# Editing a minibinder against a Parcubacteria archease

## The starting design

The target is an archease domain-containing protein from the Parcubacteria group, and the sequence used may cover only one of its domains. The binder is a helical miniprotein of 67 residues. Every structure and outcome described here is a computer prediction, not a measurement.

Target sequence: MKDGYDITEGVRGFRLRVWGRDERELFSRALLGLAAVMRPDVAPSSGKAVRVRVHIRGDNWAETLLNFLRHAAFECEMQGAVFSAMDIIELGPNEIECELVGKTVERFEEEIDHIHCLSEGIRKTPERLEVELRAAVL

Starting binder: MSERERLLEELRRLVAFGGSPEDRKRFREVLAEYYRRFGADNEASKALGETNRRHKRLEKEERRAAR

Predicted structure:
């Protein structure tokens, strides 16, 4: 898939598969997938640009990814915006520091309740990194 | 008392006494400040995030009942 993620709708939640050539791509595409789950209201064509700096830590790559996505969802709701891009400042197995880049929206189609890893962490094949997540919605 | 500890104390007070829409809004605002300054990655911040999610569920139910 060209987008690096795939979303399957389920009962009060979504399965989100994400893949990338490296961790930078994986995190960026996971953020894109999360934004797509929230299905922002696109009625206003002129949403205002929003940037917010975040610094997230975790015990390993998978936990850092989960913590990142959970916080990105929180910031979407606090800012009234959808963040689908970012400028990465620091990325490692125990941290991501970045500036989330997005636009304001009037409402979300879905509000995230929680996010879980369905796979046994981030999987590595010769071609790519992969992860499978579940985003439960309110 | 450090600034981190001050914010955690305020968040704990809001959980213990808060229940009004205003208190839940204040909780969320203080939590956002805490996350921006100190990160959202420790055991205390995970518990606070769960509290915020419970608040969101309550607010959704309240909106539903008001219709």
């Amino acid at each position: 898939m060209k987008d690096g993620y795939d979303i399957t709708e389920g009962v009060r939640g979504f399965r989100l598969r994400v893949w990338g050539r490296d961790e930078r791509e994986l995190f960026s595409r996971a953020l894109l997938g999360l934004a797509a789950v929230m299905r922002p209201d696109v009625a206003p064509s002129s949403g205002k640009a929003v940037r917010v700096r975040v610094h997230i830590r975790g015990d390993n790559w998978a936990e850092t990814l989960l913590n990142f996505l959970r916080h990105a969802a929180f910031e979407c709701e606090m800012q009234g915006a959808v963040f689908s891009a970012m400028d990465i400042i620091e990325l490692g197995p125990n941290e991501i520091e970045c500036e989330l880049v997005g636009k304001t929206v009037e409402r979300f189609e879905e509000e995230i309740d929680h996010i879980h890893c369905l796979s046994e962490g981030i999987r590595k094949t010769p071609e790519r990194l992969e992860v499978e997540l579940r985003a439960a919605v309110l | 008392m450090s600034e981190r500890e001050r914010l955690l104390e305020e968040l704990r007070r809001l959980v213990a006494f808060g229940g009004s829409p205003e208190d839940r809004k204040r909780f969320r605002e203080v939590l956002a400040e805490y996350y921006r300054r100190f990160g959202a990655d420790n055991e205390a911040s995970k518990a606070l995030g769960e509290t915020n999610r419970r608040h969101k569920r309550l607010e959704k139910e309240e909106r539903r009942a008001a219709r």

The binder's second helix lies against a helical stretch of the target, with binder R28, L31, A32 and Y35 covering a patch formed by target H71, F74 and M78. In the loop that follows, binder D41 makes a salt bridge with R57 on a target strand.

The third helix presents basic side chains to a more acidic region. Binder R53 and R57 engage target D113, while binder K56 pairs with target E77 and hydrogen bonds to the backbone of target I112. Binder K56, R57 and K60 all rest against L138, the last residue of the target chain. Each round applies its edits to the best design so far and is compared with that design.

## The target helix and chain end

Round 1 combines Y35F and S45I. Binder Y35 lies against target H71 and F74, whereas S45, in the third helix, has no lasting contact with the target. Predicted affinity is higher, and both edits are carried forward.

F35 keeps the tyrosine's partners, and I45 now rests on target N67 and R70. Backbone hydrogen bonds also appear, from binder F38 to target R57 and from binder A40 to target H55 and R57. Removing a hydroxyl and adding a branched hydrocarbon may let the binder settle closer, although this round cannot divide the credit between the edits.

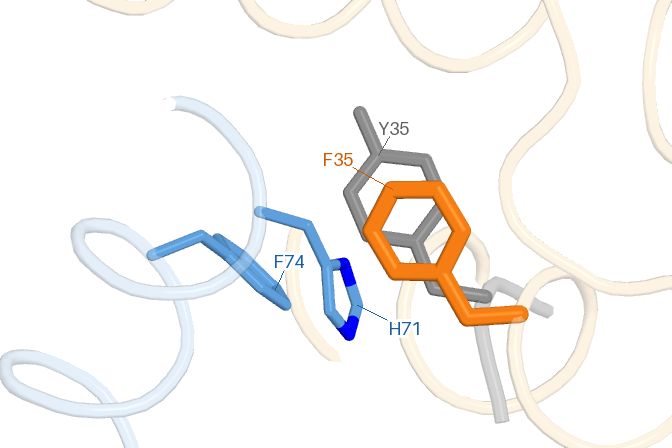
Y35F beside target H71 and F74, with the old side chain in gray, the new one in orange and target residues in blue. Each close-up shows one of several predicted models, with close polar atoms joined by dashes; the discussion ignores those that don't recur across predictions.

Round 2 makes the edit K60R in the third helix, where the lysine now only grazes target L138. The change is predicted to boost binding and is kept. R60 packs against L138, probably because arginine's longer reach and flat guanidinium group cover more of that residue while preserving the positive charge.

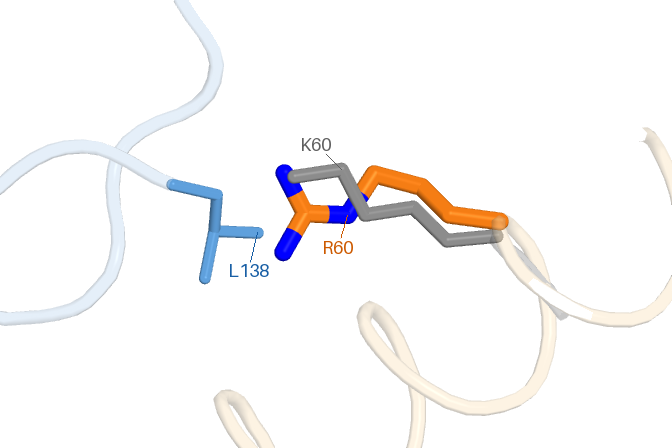
K60R next to target L138.

## The loop against the target strand

Round 3 tests A40M. This binder loop alanine hydrogen bonds through its backbone to target H55 and R57, and sits against target I56 and H71. Predicted affinity is much lower, so A40 stays. The variant cannot be placed on the target with confidence, which leaves no new contacts to examine. Backbone pairing requires a close approach, and a site that accommodates a methyl group may have no room for methionine.

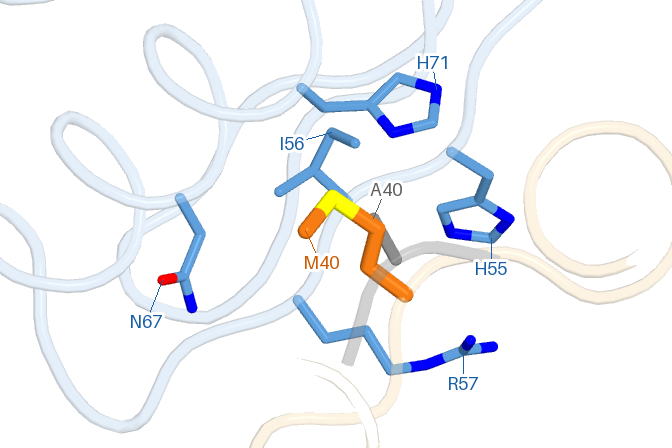
A40M with target H55, I56, R57, N67 and H71.

## The third helix near D113 and L138

Round 4 pairs R53Q with K56R. Binder R53 lies on target D113 and forms a salt bridge with it. Binder K56 bridges to target E77, bonds to the I112 backbone and touches L138. Together the edits are predicted to diminish binding sharply, and neither is retained.

Q53 makes only marginal contact with D113, while R56 keeps the lysine's contacts and adds a salt bridge to target E111. Weaker engagement of D113 is a plausible cause, but a cost from the bulkier residue at 56 cannot be excluded.

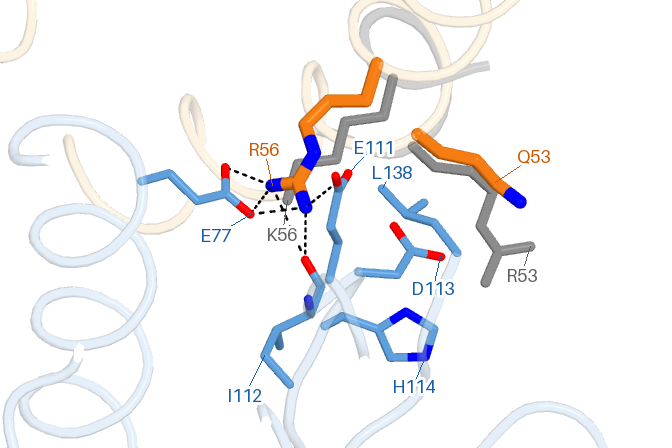
R53Q and K56R among target E77, E111, I112, D113, H114 and L138.

Round 5 makes the single edit R53H, replacing the arginine that pairs with target D113. Predicted affinity rises greatly, and this variant becomes the best design so far. Binder H53 still packs against D113, with a hydrogen bond in place of the salt bridge. A compact, fairly rigid ring may fit this spot better than a long, flexible chain, and a full positive charge appears unnecessary.

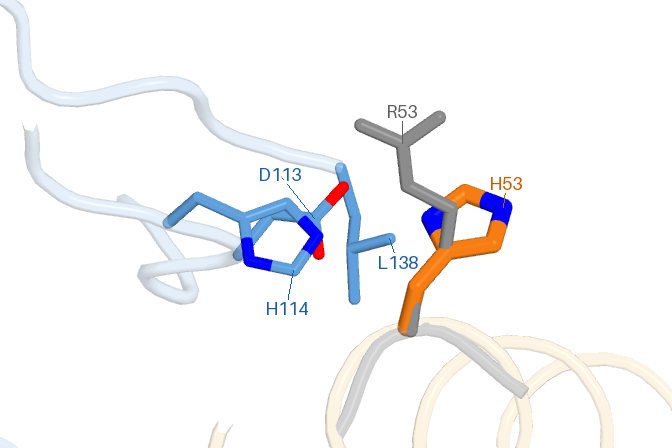
R53H near target D113, H114 and L138.

In round 6 the edit is R57V, at a binder arginine that by now only brushes target L138. Predicted affinity is essentially unchanged, and the edit is not adopted. Valine makes the same glancing contact, which suggests that this position contributes little to the current interface.

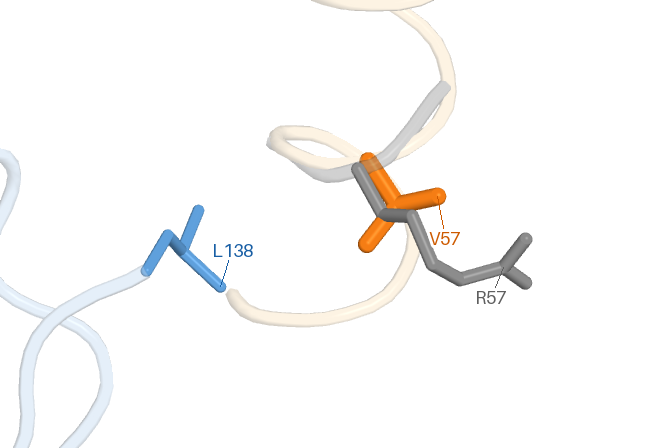
Binder R57V beside target L138.

## The second helix on F74

Round 7 applies F35Y, restoring the original tyrosine where binder F35 lies against target H71 and F74. The edit is predicted to diminish binding greatly, so phenylalanine remains. No reliable pose emerges for the variant. The side chains differ only by a hydroxyl, which may be crowded or left without a polar partner in the present arrangement. This supports a role for Y35F in round 1, although the surrounding design has since changed.

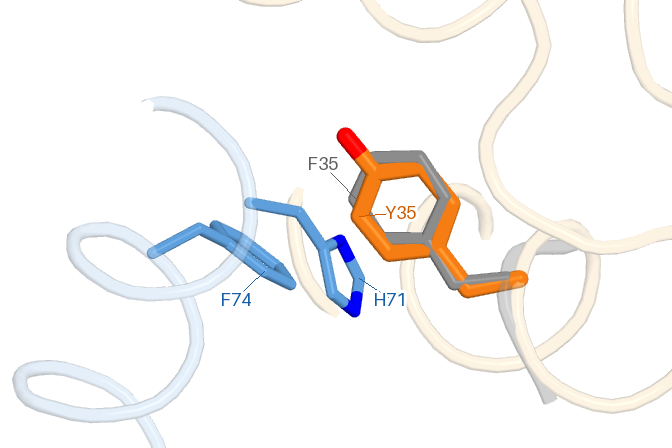
F35Y with target H71 and F74.

Round 8 introduces L31D and A32R, replacing neighbouring binder residues that both rest on target F74. The pair has far lower predicted affinity and is discarded. Here too the binding geometry is uncertain. Charged groups are costly to strip of water and are unlikely to suit the covered face of an aromatic ring, though either edit could account for the loss.

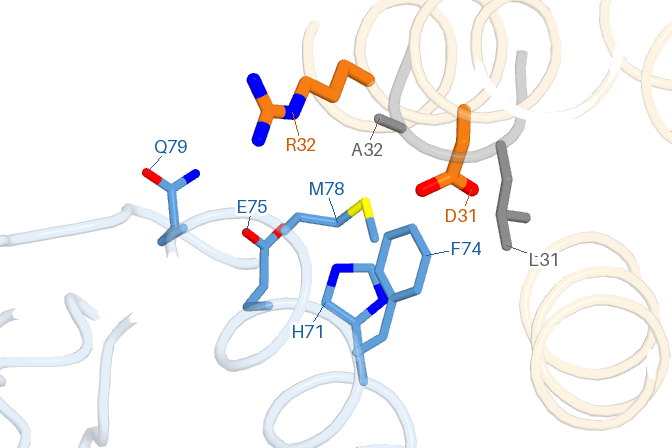
L31D and A32R near target H71, F74, E75, M78 and Q79.

## The acidic region and its neighbours

Round 9 tests N52D in the third helix. The binder asparagine hydrogen bonds to the backbone of target I112 and D113. Predicted affinity falls steeply, and N52 is retained.

D52 places a negative charge close to target E77. Elsewhere, binder R60 loses a salt bridge that it makes with target E111 in the best design so far, while binder D41 gains contact with target R57. Aspartate has nearly the shape of asparagine but lacks its hydrogen bond donor, so lost backbone bonding and charge repulsion are the likely causes.

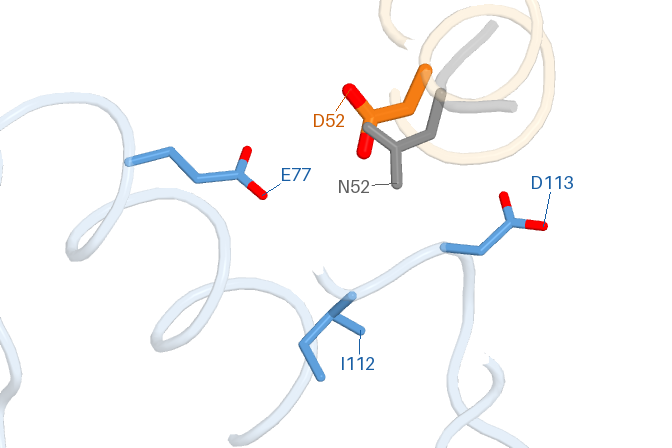
N52D beside target E77, I112 and D113.

The edit in round 10 is R60Y. Besides pairing with target E111, binder R60 packs against L138 and hydrogen bonds to its backbone. Tyrosine is predicted to diminish binding substantially and is not kept.

Y60 touches both E111 and L138 but makes neither polar interaction. Binder H53 also loses its hold on target D113, and binder N52 its bond to target I112, although binder R57 packs more closely on L138. The positive group at 60 seems to help position this whole stretch of helix.

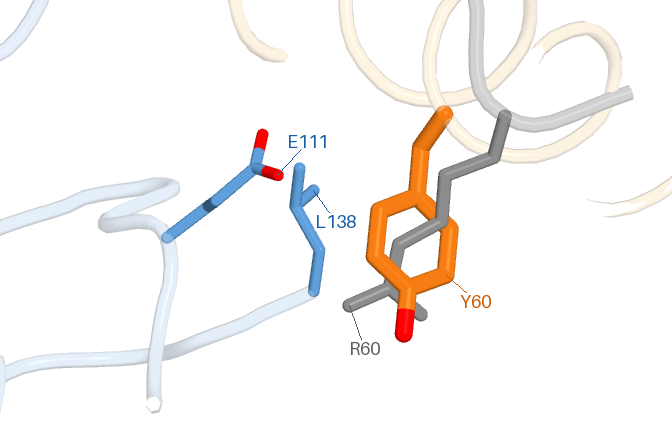
R60Y against target E111 and L138.

Round 11 combines I45Q with R60Y. Binder I45 lies across target N67, R70 and H71, and R60 engages E111 and L138 as before. Predicted affinity is far below that of the best design so far, which stays in place.

Q45 touches target N67 and bonds to the backbone of target R57, while Y60 contacts only L138. Binder F38 and A40 lose their backbone bonds to target R57, and A40 leaves target H71. These shifts suggest a disturbed loop, but R60Y alone already causes a large predicted loss, so the cost of I45Q is unresolved.

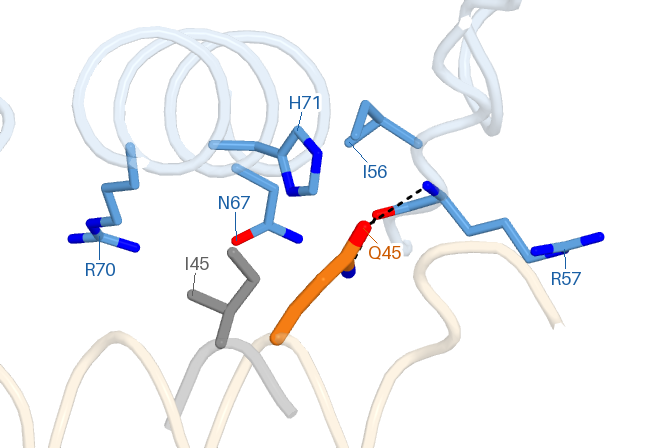
I45Q with target I56, R57, N67, R70 and H71.

Round 12 examines R63H near the binder's C-terminus, where the arginine forms a salt bridge with target E111. The edit leaves predicted affinity about the same, and R63 stays. H63 has no persistent contact with the target. The lost bridge is probably worth little because it lies at the edge of the interface, and binder R60 also pairs with E111.

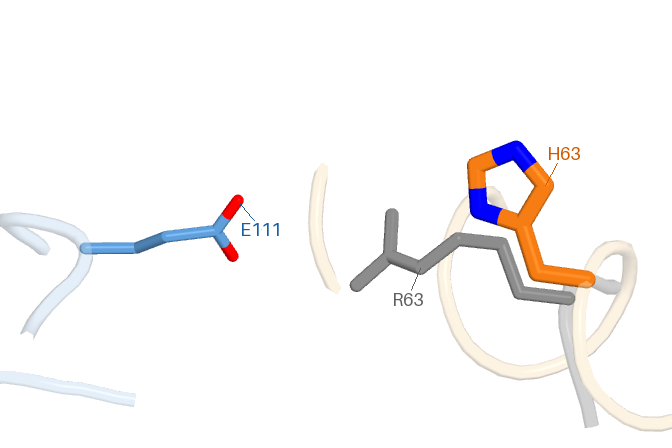
R63H near target E111.

## The surface around H71

Round 13 makes the edit F35N, replacing the binder ring that spans target H71 and F74. Predicted affinity is lower, and the edit is set aside.

N35 touches H71 and hydrogen bonds to it, but no longer reaches F74. Binder R28 gains contact with F74, while binder I45 loses contact with H71. The new hydrogen bond apparently does not make up for the missing aromatic surface.

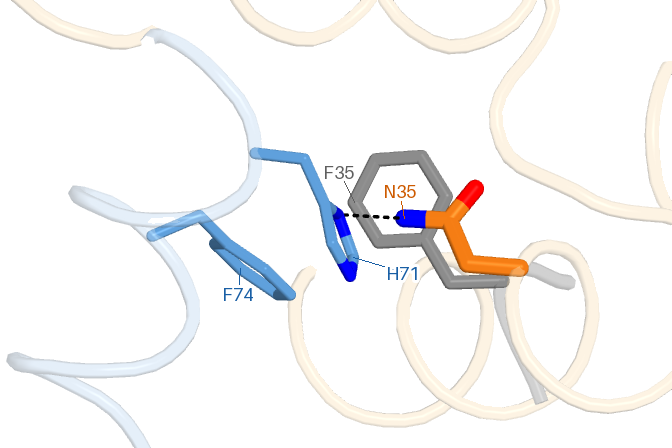
F35N beside target H71 and F74.

Round 14 pairs F35W with D41I. Binder F35 sits on target H71 and F74, and the loop residue D41 is only just in contact with target R57. The combination is predicted to diminish binding severely and is not carried forward. The variant has no dependable placement on the target. Tryptophan may be too large for the site, but the isoleucine could also disrupt the loop, and the effects cannot be separated.

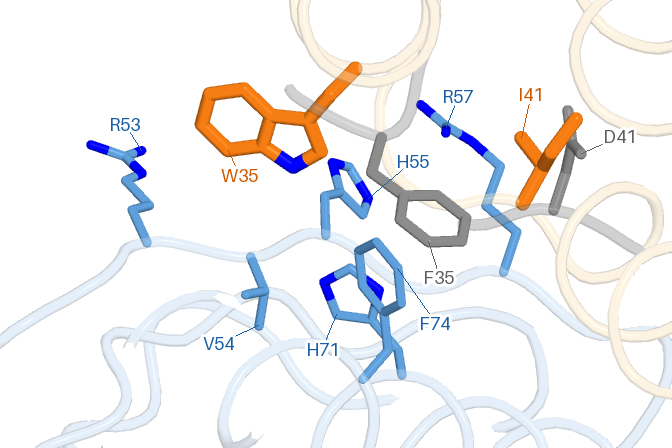
F35W and D41I, laid onto the earlier design's pose, with target R53, V54, H55, R57, H71 and F74.

Round 15 brings together F35L and F38M. Binder F35 covers target H71 and F74, while F38, later in the same helix, bonds through its backbone to target R57. A large drop in predicted affinity follows, so both phenylalanines remain.

L35 and M38 preserve those direct contacts. However, binder A40 and I45 both lose touch with target H71, and binder N52 loses its bond to target I112. One or both rings may hold the neighbouring residues in place in a way that these aliphatic side chains do not.

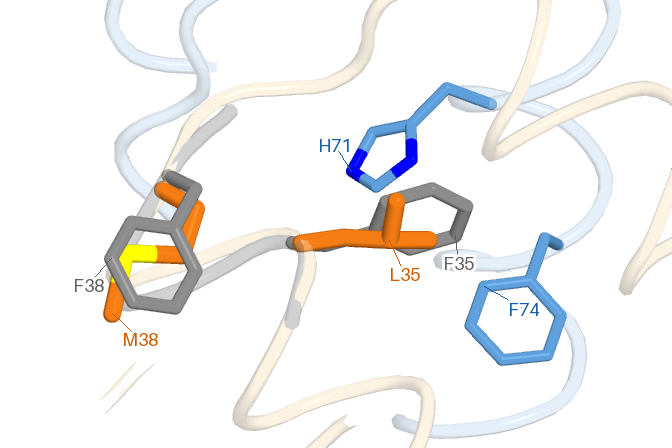
F35L and F38M, shown with target H71 and F74.

Round 16 tests I45T, at the binder isoleucine that rests on target N67, R70 and H71. Predicted affinity is much lower, and I45 is retained. T45 still touches N67 and R70 but falls short of H71. Threonine is branched like isoleucine but smaller and more polar, so this site probably depends on nonpolar bulk even though the surrounding target residues are polar.

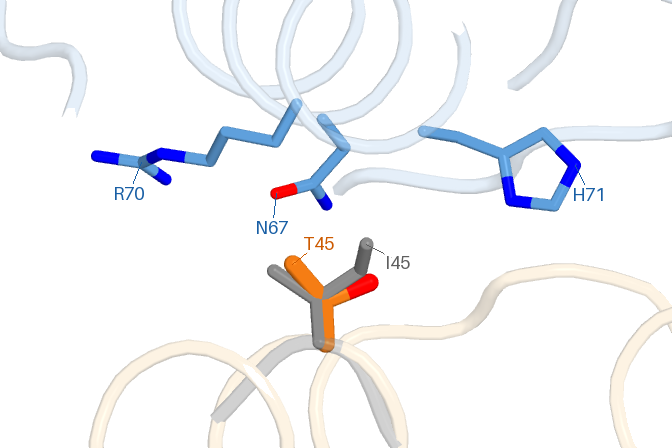
I45T against target N67, R70 and H71.

## The resulting design

The best design overall comes from round 5 and carries Y35F, S45I, R53H and K60R. Its predicted affinity is far higher than that of the starting design, and its interface is modelled with confidence.

Final binder: MSERERLLEELRRLVAFGGSPEDRKRFREVLAEYFRRFGADNEAIKALGETNHRHKRLEREERRAAR

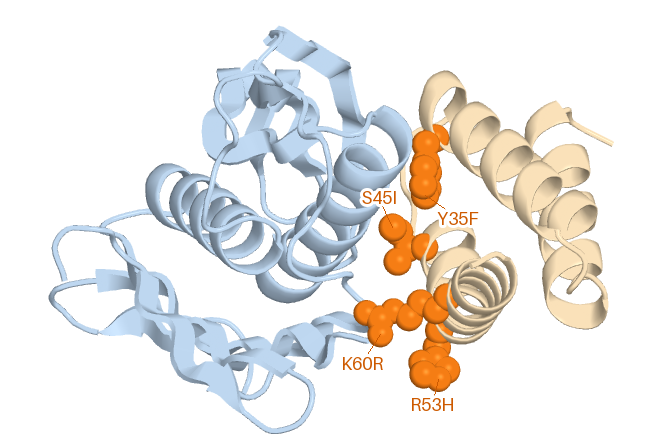
The whole final complex, with the target in pale blue, the binder in pale orange and the side chains that differ from the start as orange spheres.

## What the target wants from a binder

The predictions favor nonpolar cover over the target helix. Binder L31, A32, F35 and L48 surround target F74, while F35, A40 and I45 meet target H71. Phenylalanine is preferred at 35, where tyrosine and asparagine each lower predicted affinity, and tryptophan and leucine do so as parts of paired edits. Position 45 favors isoleucine over the smaller, polar threonine. Position 40 appears to need a small side chain so that the loop backbone can pair with the target strand at H55 and R57.

Around target E77, E111, I112, D113 and L138, the predictions favor well-placed hydrogen bond donors and positive charges: a neutral amide at binder 52, histidine at 53 and arginine at 60. Lysine at 56 bridges to target E77, though it is never edited alone. Binder positions 57 and 63 tolerate the substitutions tried. The changes to avoid are added bulk at 40, charges together at 31 and 32 over target F74, a negative charge at 52 near target E77, and loss of the positive group at 60.